# Reading a nanobody interface with an NTF2 family protein

The target is a nuclear transport factor 2 (NTF2) family protein, or possibly one domain of it, and the binder is a nanobody (VHH).

Target sequence: MIKENDVVKWMEEFRNAWVNKDKDRVLSLFSETKNYYERPFKSATTKEEIQSYWNDIDNLTDITLDYEIYAIENDVACIHWVNKYTYQEKRYHLDGVFMIKFDEFKNCIEFRQWWFME

Starting binder: EVQLVESGGGLVQAGDSLRLSCTASGRTSSIATYAWFRQAPGKEREFVSVIIPAAVRRDYADSVRGRFSISADSAKNTVYLQMNSLKPEDTAVYYCAVDLDSDWNYVDREDKYGHWGQGTQVTVSS

Predicted starting complex, target first:
């Protein structure tokens, strides 16, 4: 059964990978992912497809990610996050939710996200 | 109002490459999302590709993934579609569309977009 410390560990690895623009590290967090929902009606099921969503992270600077775990139920974590970055000298602010399902080895097997840009 | 002009279509052979351009004019400062759709004869118009430059997000229809590449030059209000390894099945009128918000949830739906170009014909012969 997934516990808060397991979710924090996964989220800290994710946050550090994003902040440092380490897309290999991001992709390793999804190595066991069977359904990666880039958006509600679009599921990526291959490593190549997931990788394609992270190719442009190098275009961002001054990346921050703050998050709060709202709930953990039946190995699913619900996480509110705030992402800020600079793109082409303008500051952007994204607010969103992840729903992440874990397996018994604490790998992400399903990843869902919803977000808006201010 | 926003006006969109596509260019770069033409007749090519299977395996060739072609680059489409779409330039927006008018009230362009709030354009957030650029997309390409296409319509083959006798078919409904279908999603091809989308980019939200400021969100650093792009996506493709499965039928073109790995062959087509979308990019944008926001300073020029221009979106591009690089089409490689073209197949006869890619024959269609290609339409540029834009939207003023960054709502990623519905980017592949026609009804999200309120501004459309007139289209450019791409014909791929075998």
């Amino acid at each position: 059964m997934i516990k808060e410390n397991d979710v924090v560990k996964w989220m800290e690895e994710f946050r550090n990978a994003w902040v440092n623009k380490d897309k290999d590290r991001v992709l390793s967090l999804f190595s066991e992912t069977k359904n990666y929902y880039e958006r509600p009606f679009k599921s990526a099921t291959t490593k190549e497809e997931i990788q394609s969503y992270w190719n442009d992270i190098d275009n961002l600077t001054d990346i921050t990610l703050d998050y709060e775990i709202y709930a953990i139920e039946n190995d699913v974590a619900c996480i509110h996050w705030v992402n800020k970055y600079t793109y082409q000298e303008k500051r952007y602010h994204l607010d969103g939710v992840f729903m992440i399902k874990f397996d018994e080895f604490k790998n992400c097997i399903e990843f869902r996200q919803w977000w808006f840009m201010e | 109002e926003v006006q969109l002009v596509e260019s770069g279509g033409g007749l090519v052979q299977a395996g060739d490459s072609l680059r489409l351009s779409c330039t927006a004019s008018g009230r362009t400062s709030s354009i957030a999302t650029y997309a390409w759709f296409r319509q083959a004869p006798g078919k409904e118009r279908e999603f091809v590709s989308v980019i939200i430059p400021a969100a650093v997000r792009r996506d493709y229809a499965d039928s073109v993934r790995g062959r087509f590449s979308i990019s944008a030059d926001s300073a020029k209000n221009t979106v591009y579609l690089q089409m490689n390894s073209l197949k006869p099945e890619d024959t269609a009128v290609y339409y540029c569309a834009v939207d003023l918000d960054s709502d990623w949830n519905y980017v592949d739906r026609e009804d999200k977009y309120g501004h459309w170009g007139q289209g450019t014909q791409v014909t791929v012969s075998s």

Numbering is sequential along each chain, with no antibody scheme applied. Every structure and binding outcome here is computed, and none comes from measurement.

The starting binder sits across target strands, helices and a loop. Its CDR2 (residues 54–59 at the interface) meets aromatic and charged side chains, while CDR3 lies against the target's Glu38–Phe41 stretch and Trp115. Framework residues Asp62 and Arg65 pair with target Lys42 and Glu49, respectively. Each round is compared with the baseline, the best design so far.

## Round 1: A55R + R109D

Does the A55R + R109D variant enhance binding to the target?

Prediction: No, it greatly reduces binding. Binder Ala55 rests on target Trp115, while binder Arg109 has no lasting contact. The variant cannot be placed reliably. Arginine may crowd the tryptophan, but the charge reversal in CDR3 could also be responsible.

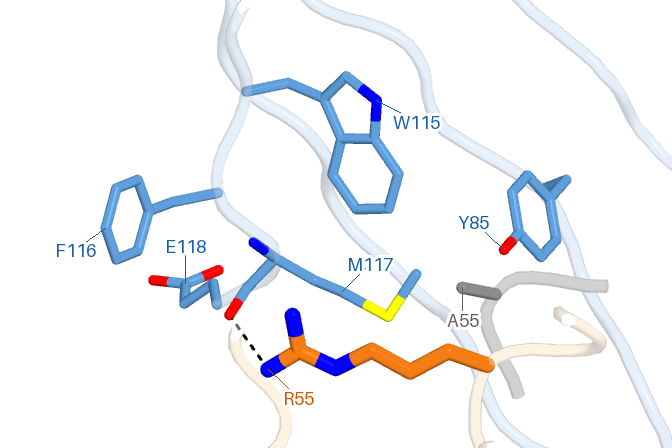
A55R near target Tyr85, Trp115 and Met117, with the old side chain gray, the new one orange and target residues blue. Throughout, dashed lines are the polar contacts of just the one model drawn; only those that persist from model to model count as bonds in the text.

## Round 2: D59E

If D59E went into the binder, would the complex be more or less stable?

Prediction: Much less stable. Binder Asp59 forms a salt bridge with target Arg39 and both touches and hydrogen-bonds to target Tyr53. Glutamate keeps the charge, yet no dependable pose emerges, suggesting that its extra methylene misplaces the carboxylate.

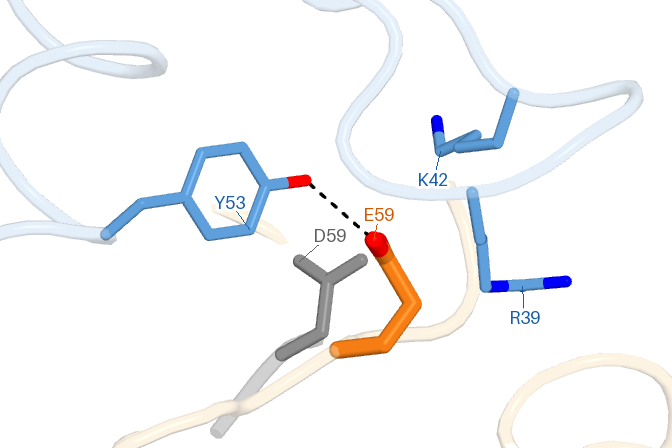
D59E with target Arg39, Lys42 and Tyr53.

## Round 3: I52L

What happens to binding when the binder carries I52L?

Prediction: Binding probably stays level. Ile52 in the binder's CDR2 makes no persistent contact, and leucine only grazes target Trp115. Swapping similar hydrophobic residues here seems to matter little, and the baseline keeps isoleucine.

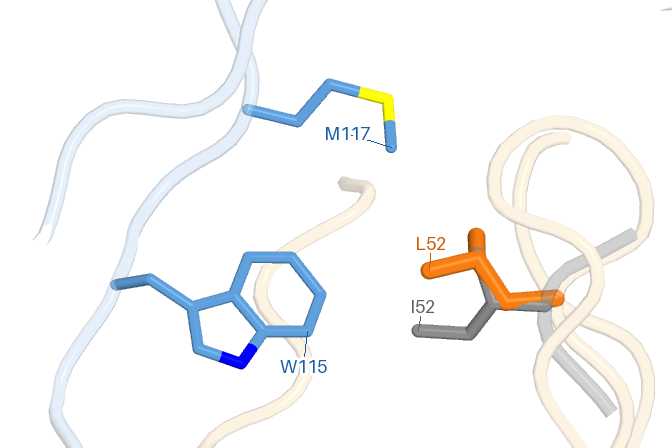
I52L with target Trp115 and Met117.

## Round 4: A54Y + N105E

Does the A54Y + N105E variant enhance binding?

Prediction: No, it reduces binding sharply. Binder Ala54 nestles against target Tyr92 and Met117, its backbone hydrogen-bonded to Tyr85, while binder Asn105 touches target Pro40. The variant's position is uncertain. Either a bulky ring in a close fit or a charge beside nonpolar proline could be the cause.

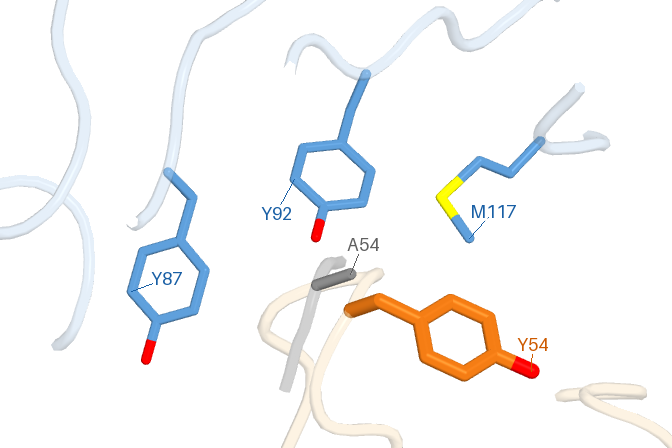
A54Y with target Tyr87, Tyr92 and Met117.

## Round 5: D59S

With D59S in the binder, would the complex be more or less stable?

Prediction: Less stable. Serine can hydrogen-bond, but it is shorter than aspartate and cannot form the salt bridge to target Arg39. That loss plausibly explains why the binder finds no clear placement.

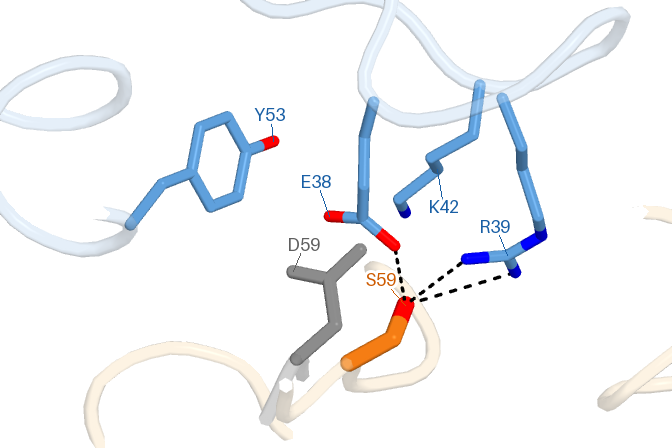
D59S with target Glu38, Arg39, Lys42 and Tyr53.

## Round 6: D59P + D103N

What happens to binding when the binder carries D59P + D103N?

Prediction: Binding probably deteriorates severely, and the pose is unresolved. Proline removes the carboxylate that engages target Arg39 and Tyr53, and it constrains the backbone. Binder Asp103 only brushes target Phe116, so D59P is the likelier cause, though the changes are not separated.

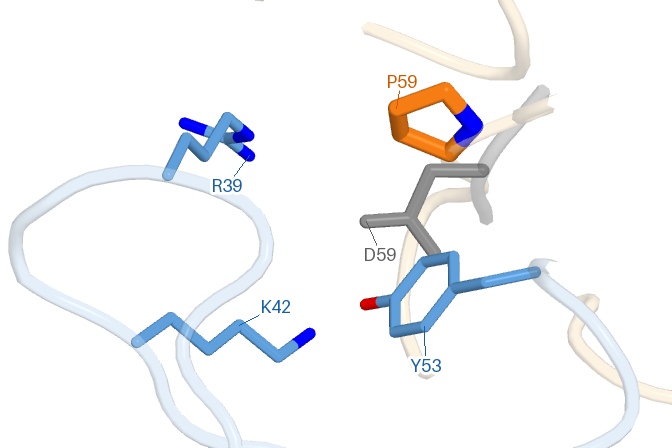
D59P with target Arg39, Lys42 and Tyr53.

## Round 7: A54V

Does the A54V variant enhance binding?

Prediction: No, it greatly reduces binding. No trustworthy pose remains. Valine branches right next to the backbone, where alanine's methyl probably already fills the space beside target Tyr92 and Met117.

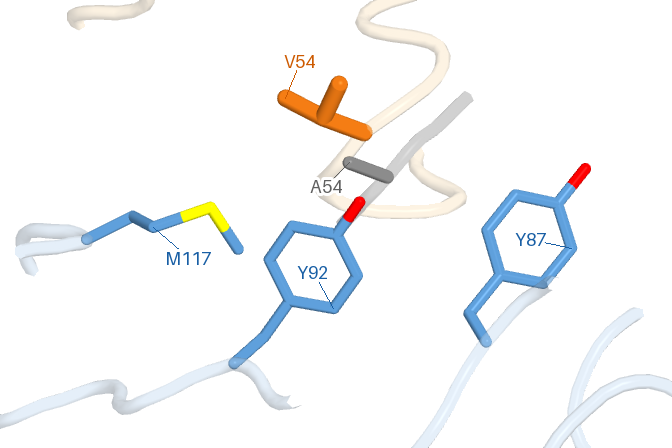
A54V with target Tyr87, Tyr92 and Met117.

## Round 8: D108E

If D108E went into the binder, would the complex be more or less stable?

Prediction: More stable. Asp108 in the binder's CDR3 forms a salt bridge with target Arg39. Glutamate keeps it and also lies against the arginine, so the longer reach appears useful, even though binder Tyr106 loses contact with target Phe41. D108E joins the baseline.

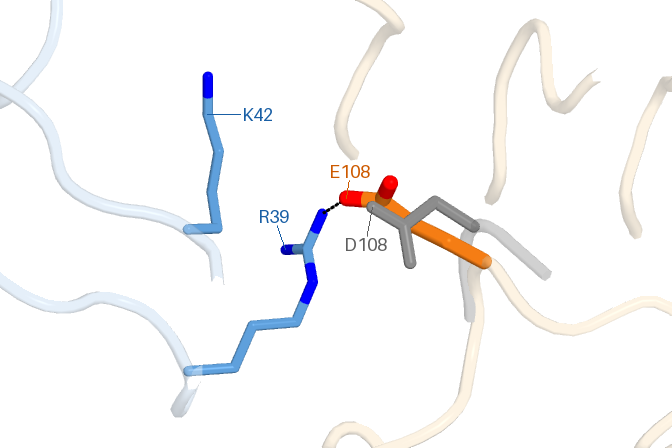
D108E with target Arg39 and Lys42.

## Round 9: A54M

What happens to binding when the binder carries A54M?

Prediction: Binding probably deteriorates. In this baseline, binder Ala54 touches target Tyr87 and Tyr92 and makes a backbone hydrogen bond to Tyr85. Methionine retains only the Tyr92 contact, although binder Ala55 now reaches target Met117. Even a flexible larger side chain seems to push the loop out of place.

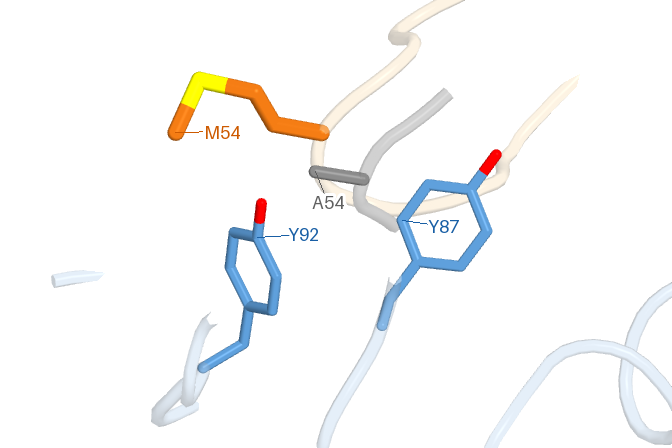
A54M with target Tyr87 and Tyr92.

## Round 10: A55G + N105V

Does the A55G + N105V variant enhance binding?

Prediction: Yes, it enhances binding. Binder residue 55 gives up its contact with target Trp115 and, as glycine, takes over the backbone hydrogen bond to Tyr85 from binder Ala54. Binder Val105 covers target Phe41 as well as the Pro40 that asparagine touched.

Elsewhere, binder Arg65 gains a hydrogen bond to target Ser52, and binder Trp104 a backbone hydrogen bond to target Arg39. Binder Val56 leaves target Leu60, and binder Arg57 loses its salt bridge to target Glu38. Glycine's flexibility and valine's fit to a nonpolar patch may both help, but neither is tested alone. Both enter the baseline.

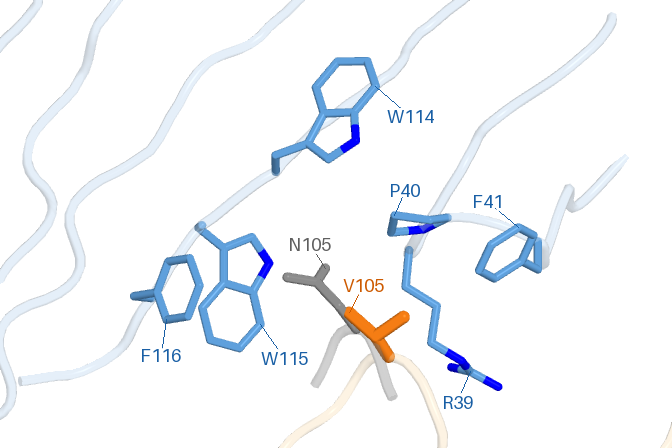
N105V with target Arg39, Pro40, Phe41 and Trp115.

## Round 11: E108P

With E108P in the binder, would the complex be more or less stable?

Prediction: Far less stable. Proline cannot replace glutamate's salt bridge to target Arg39 and may also distort CDR3. The variant has no convincing pose of its own.

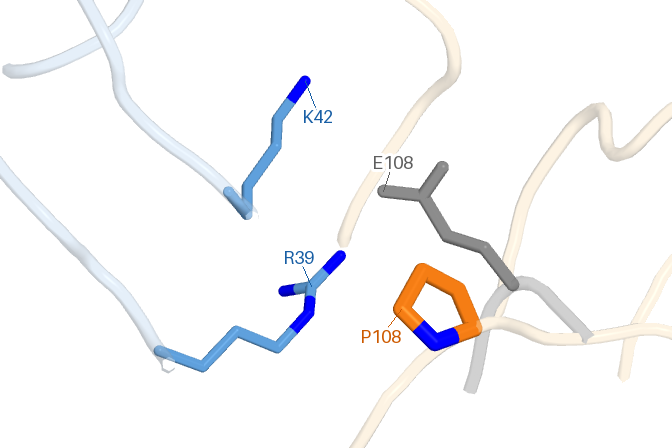
E108P, laid onto the baseline's pose, with target Arg39 and Lys42.

## Round 12: Y106R

What happens to binding when the binder carries Y106R?

Prediction: Binding probably stays level. Binder Tyr106 touches target Phe41 again in this baseline, whereas arginine finds no regular partner. Binder Gly55 gains a backbone hydrogen bond to target Tyr92. The aromatic contact looks dispensable, but with no clear gain, tyrosine stays.

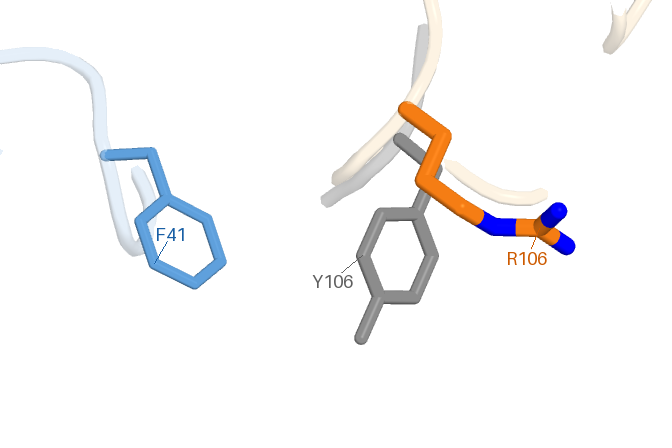
Y106R with target Phe41.

## Round 13: D59N

Does the D59N variant enhance binding?

Prediction: No, it reduces binding drastically, leaving the pose in doubt. Asparagine has nearly aspartate's shape but no charge. Together with D59E, this suggests that the site at target Arg39 and Tyr53 needs both a negative charge and a short reach. The contacts do not explain why serine's penalty is milder.

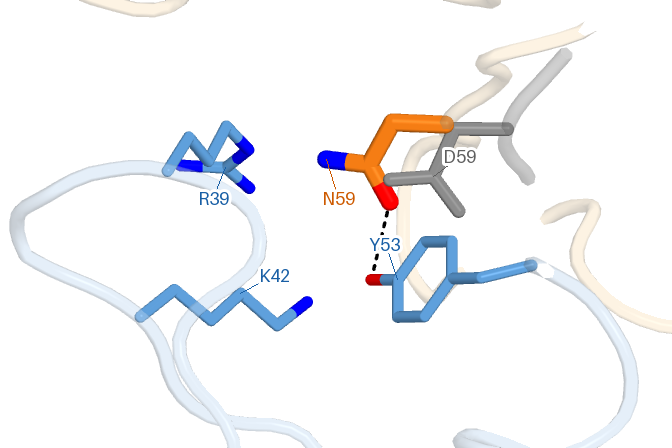
D59N with target Arg39, Lys42 and Tyr53.

## Round 14: R57W

If R57W went into the binder, would the complex be more or less stable?

Prediction: Much less stable. Binder Arg57 lies against target Trp115, and the tryptophan variant cannot be positioned with any certainty. A rigid indole may not fit where the slender arginine does, and it lacks a positive charge to complement the aromatic ring and nearby target Glu38.

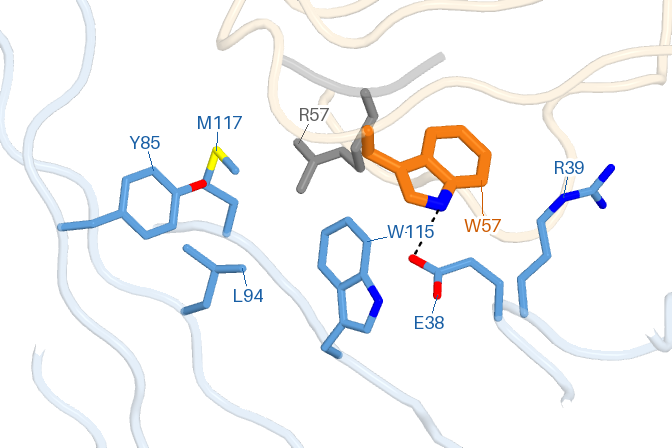
R57W with target Glu38, Tyr85, Trp115 and Met117.

## Round 15: V107L

What happens to binding when the binder carries V107L?

Prediction: Binding probably deteriorates markedly. Val107 in the binder's CDR3 leans on target Arg39, and with leucine no reliable pose appears. The contacts alone do not explain so large an effect, though the longer side chain might disturb an arginine that binder Asp59 and Glu108 also engage.

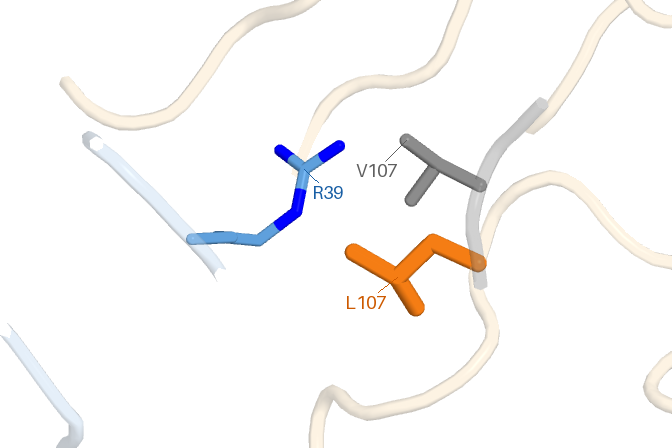
V107L with target Arg39.

## Round 16: R58N

Does the R58N variant enhance binding?

Prediction: No, it reduces binding. Binder Arg58 forms a salt bridge with Asp56 on a target helix, and asparagine offers only a hydrogen bond. Binder Asp62 also loses its salt bridge to target Lys42, while binder Val56 regains target Leu60. The lost charge pairing probably outweighs the added packing.

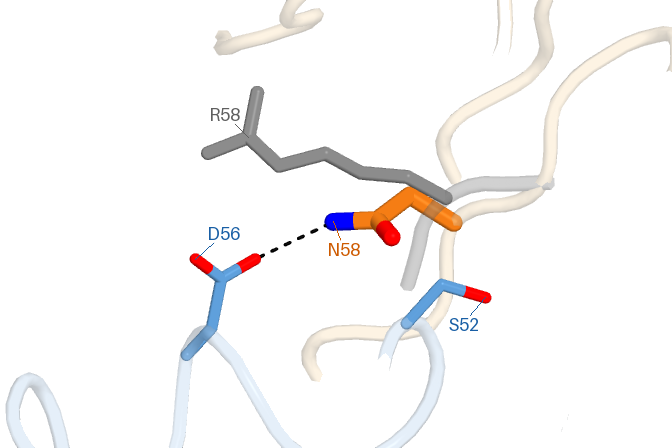
R58N with target Ser52 and Asp56.

## Round 17: A54K + D59V

With A54K + D59V in the binder, would the complex be more or less stable?

Prediction: Far less stable, with no settled pose. Binder Ala54 now only skims target Tyr92 and Met117, but lysine brings length and charge to that largely nonpolar spot. Valine removes the carboxylate serving target Arg39 and Tyr53. Earlier rounds make both changes suspect.

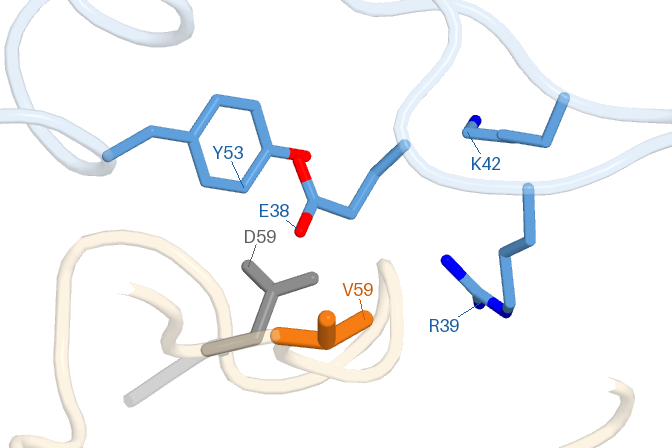
D59V with target Glu38, Arg39, Lys42 and Tyr53.

## Round 18: V56L

What happens to binding when the binder carries V56L?

Prediction: Binding probably improves. Val56 in the binder's CDR2 touches target Asp56 and Tyr87. Leucine keeps these contacts and extends to target Asn59, apparently filling spare room beside the helix. Binder Gly55 also gains a backbone hydrogen bond to target Tyr92. V56L joins the baseline.

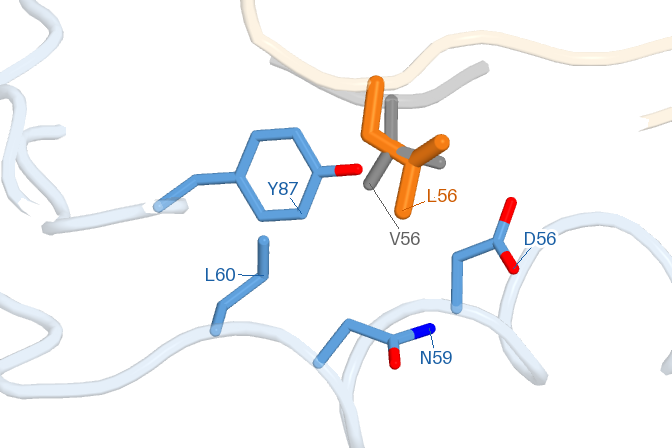
V56L with target Asp56, Asn59, Leu60 and Tyr87.

## The best design

The best design carries A55G + V56L + N105V + D108E. It has a well-defined modelled interface and is predicted to bind far better than the starting binder.

Final binder: EVQLVESGGGLVQAGDSLRLSCTASGRTSSIATYAWFRQAPGKEREFVSVIIPAGLRRDYADSVRGRFSISADSAKNTVYLQMNSLKPEDTAVYYCAVDLDSDWVYVEREDKYGHWGQGTQVTVSS

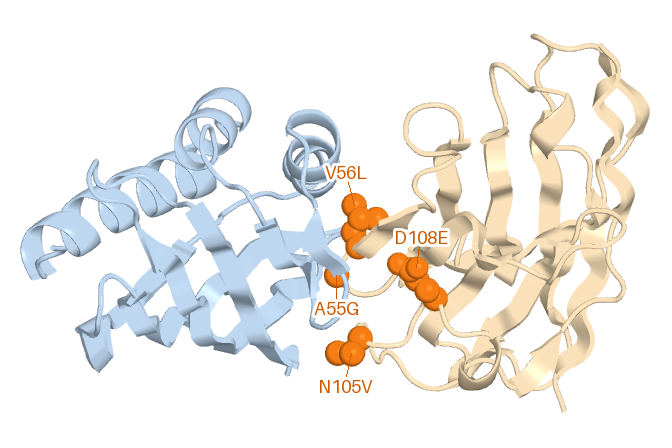
The final complex, with the target pale blue, the binder pale orange and side chains that differ from the start as orange spheres.

## What this target wants

The predictions favor acidic side chains of the proper length around target Arg39. Binder position 59 needs aspartate, which also engages target Tyr53. Position 108 does better with glutamate, which reaches target Lys42 too in the final model. Arginine is preferred at binder 58, opposite target Asp56, and at 57, against target Trp115. Binder Trp104 and the framework's Asp62 and Arg65 keep contacts from start to finish, but their importance is untested.

Near target Tyr85 and Tyr92, the predictions favor small binder residues: alanine at 54 and glycine at 55, whose backbone supplies hydrogen bonds. Leucine suits binder 56, and valine suits 105 over target Pro40 and Phe41, although Gly55 and Val105 are supported only as a pair. Binder positions 52 and 106 tolerate the changes tried.

The predictions argue against replacing binder Asp59, enlarging Ala54 or Val107, putting tryptophan at 57 or proline at 108, and removing the charge at 58. Even a single extra methylene needs checking, since it is predicted to help at binder 56 and 108 and to harm at 59 and 107.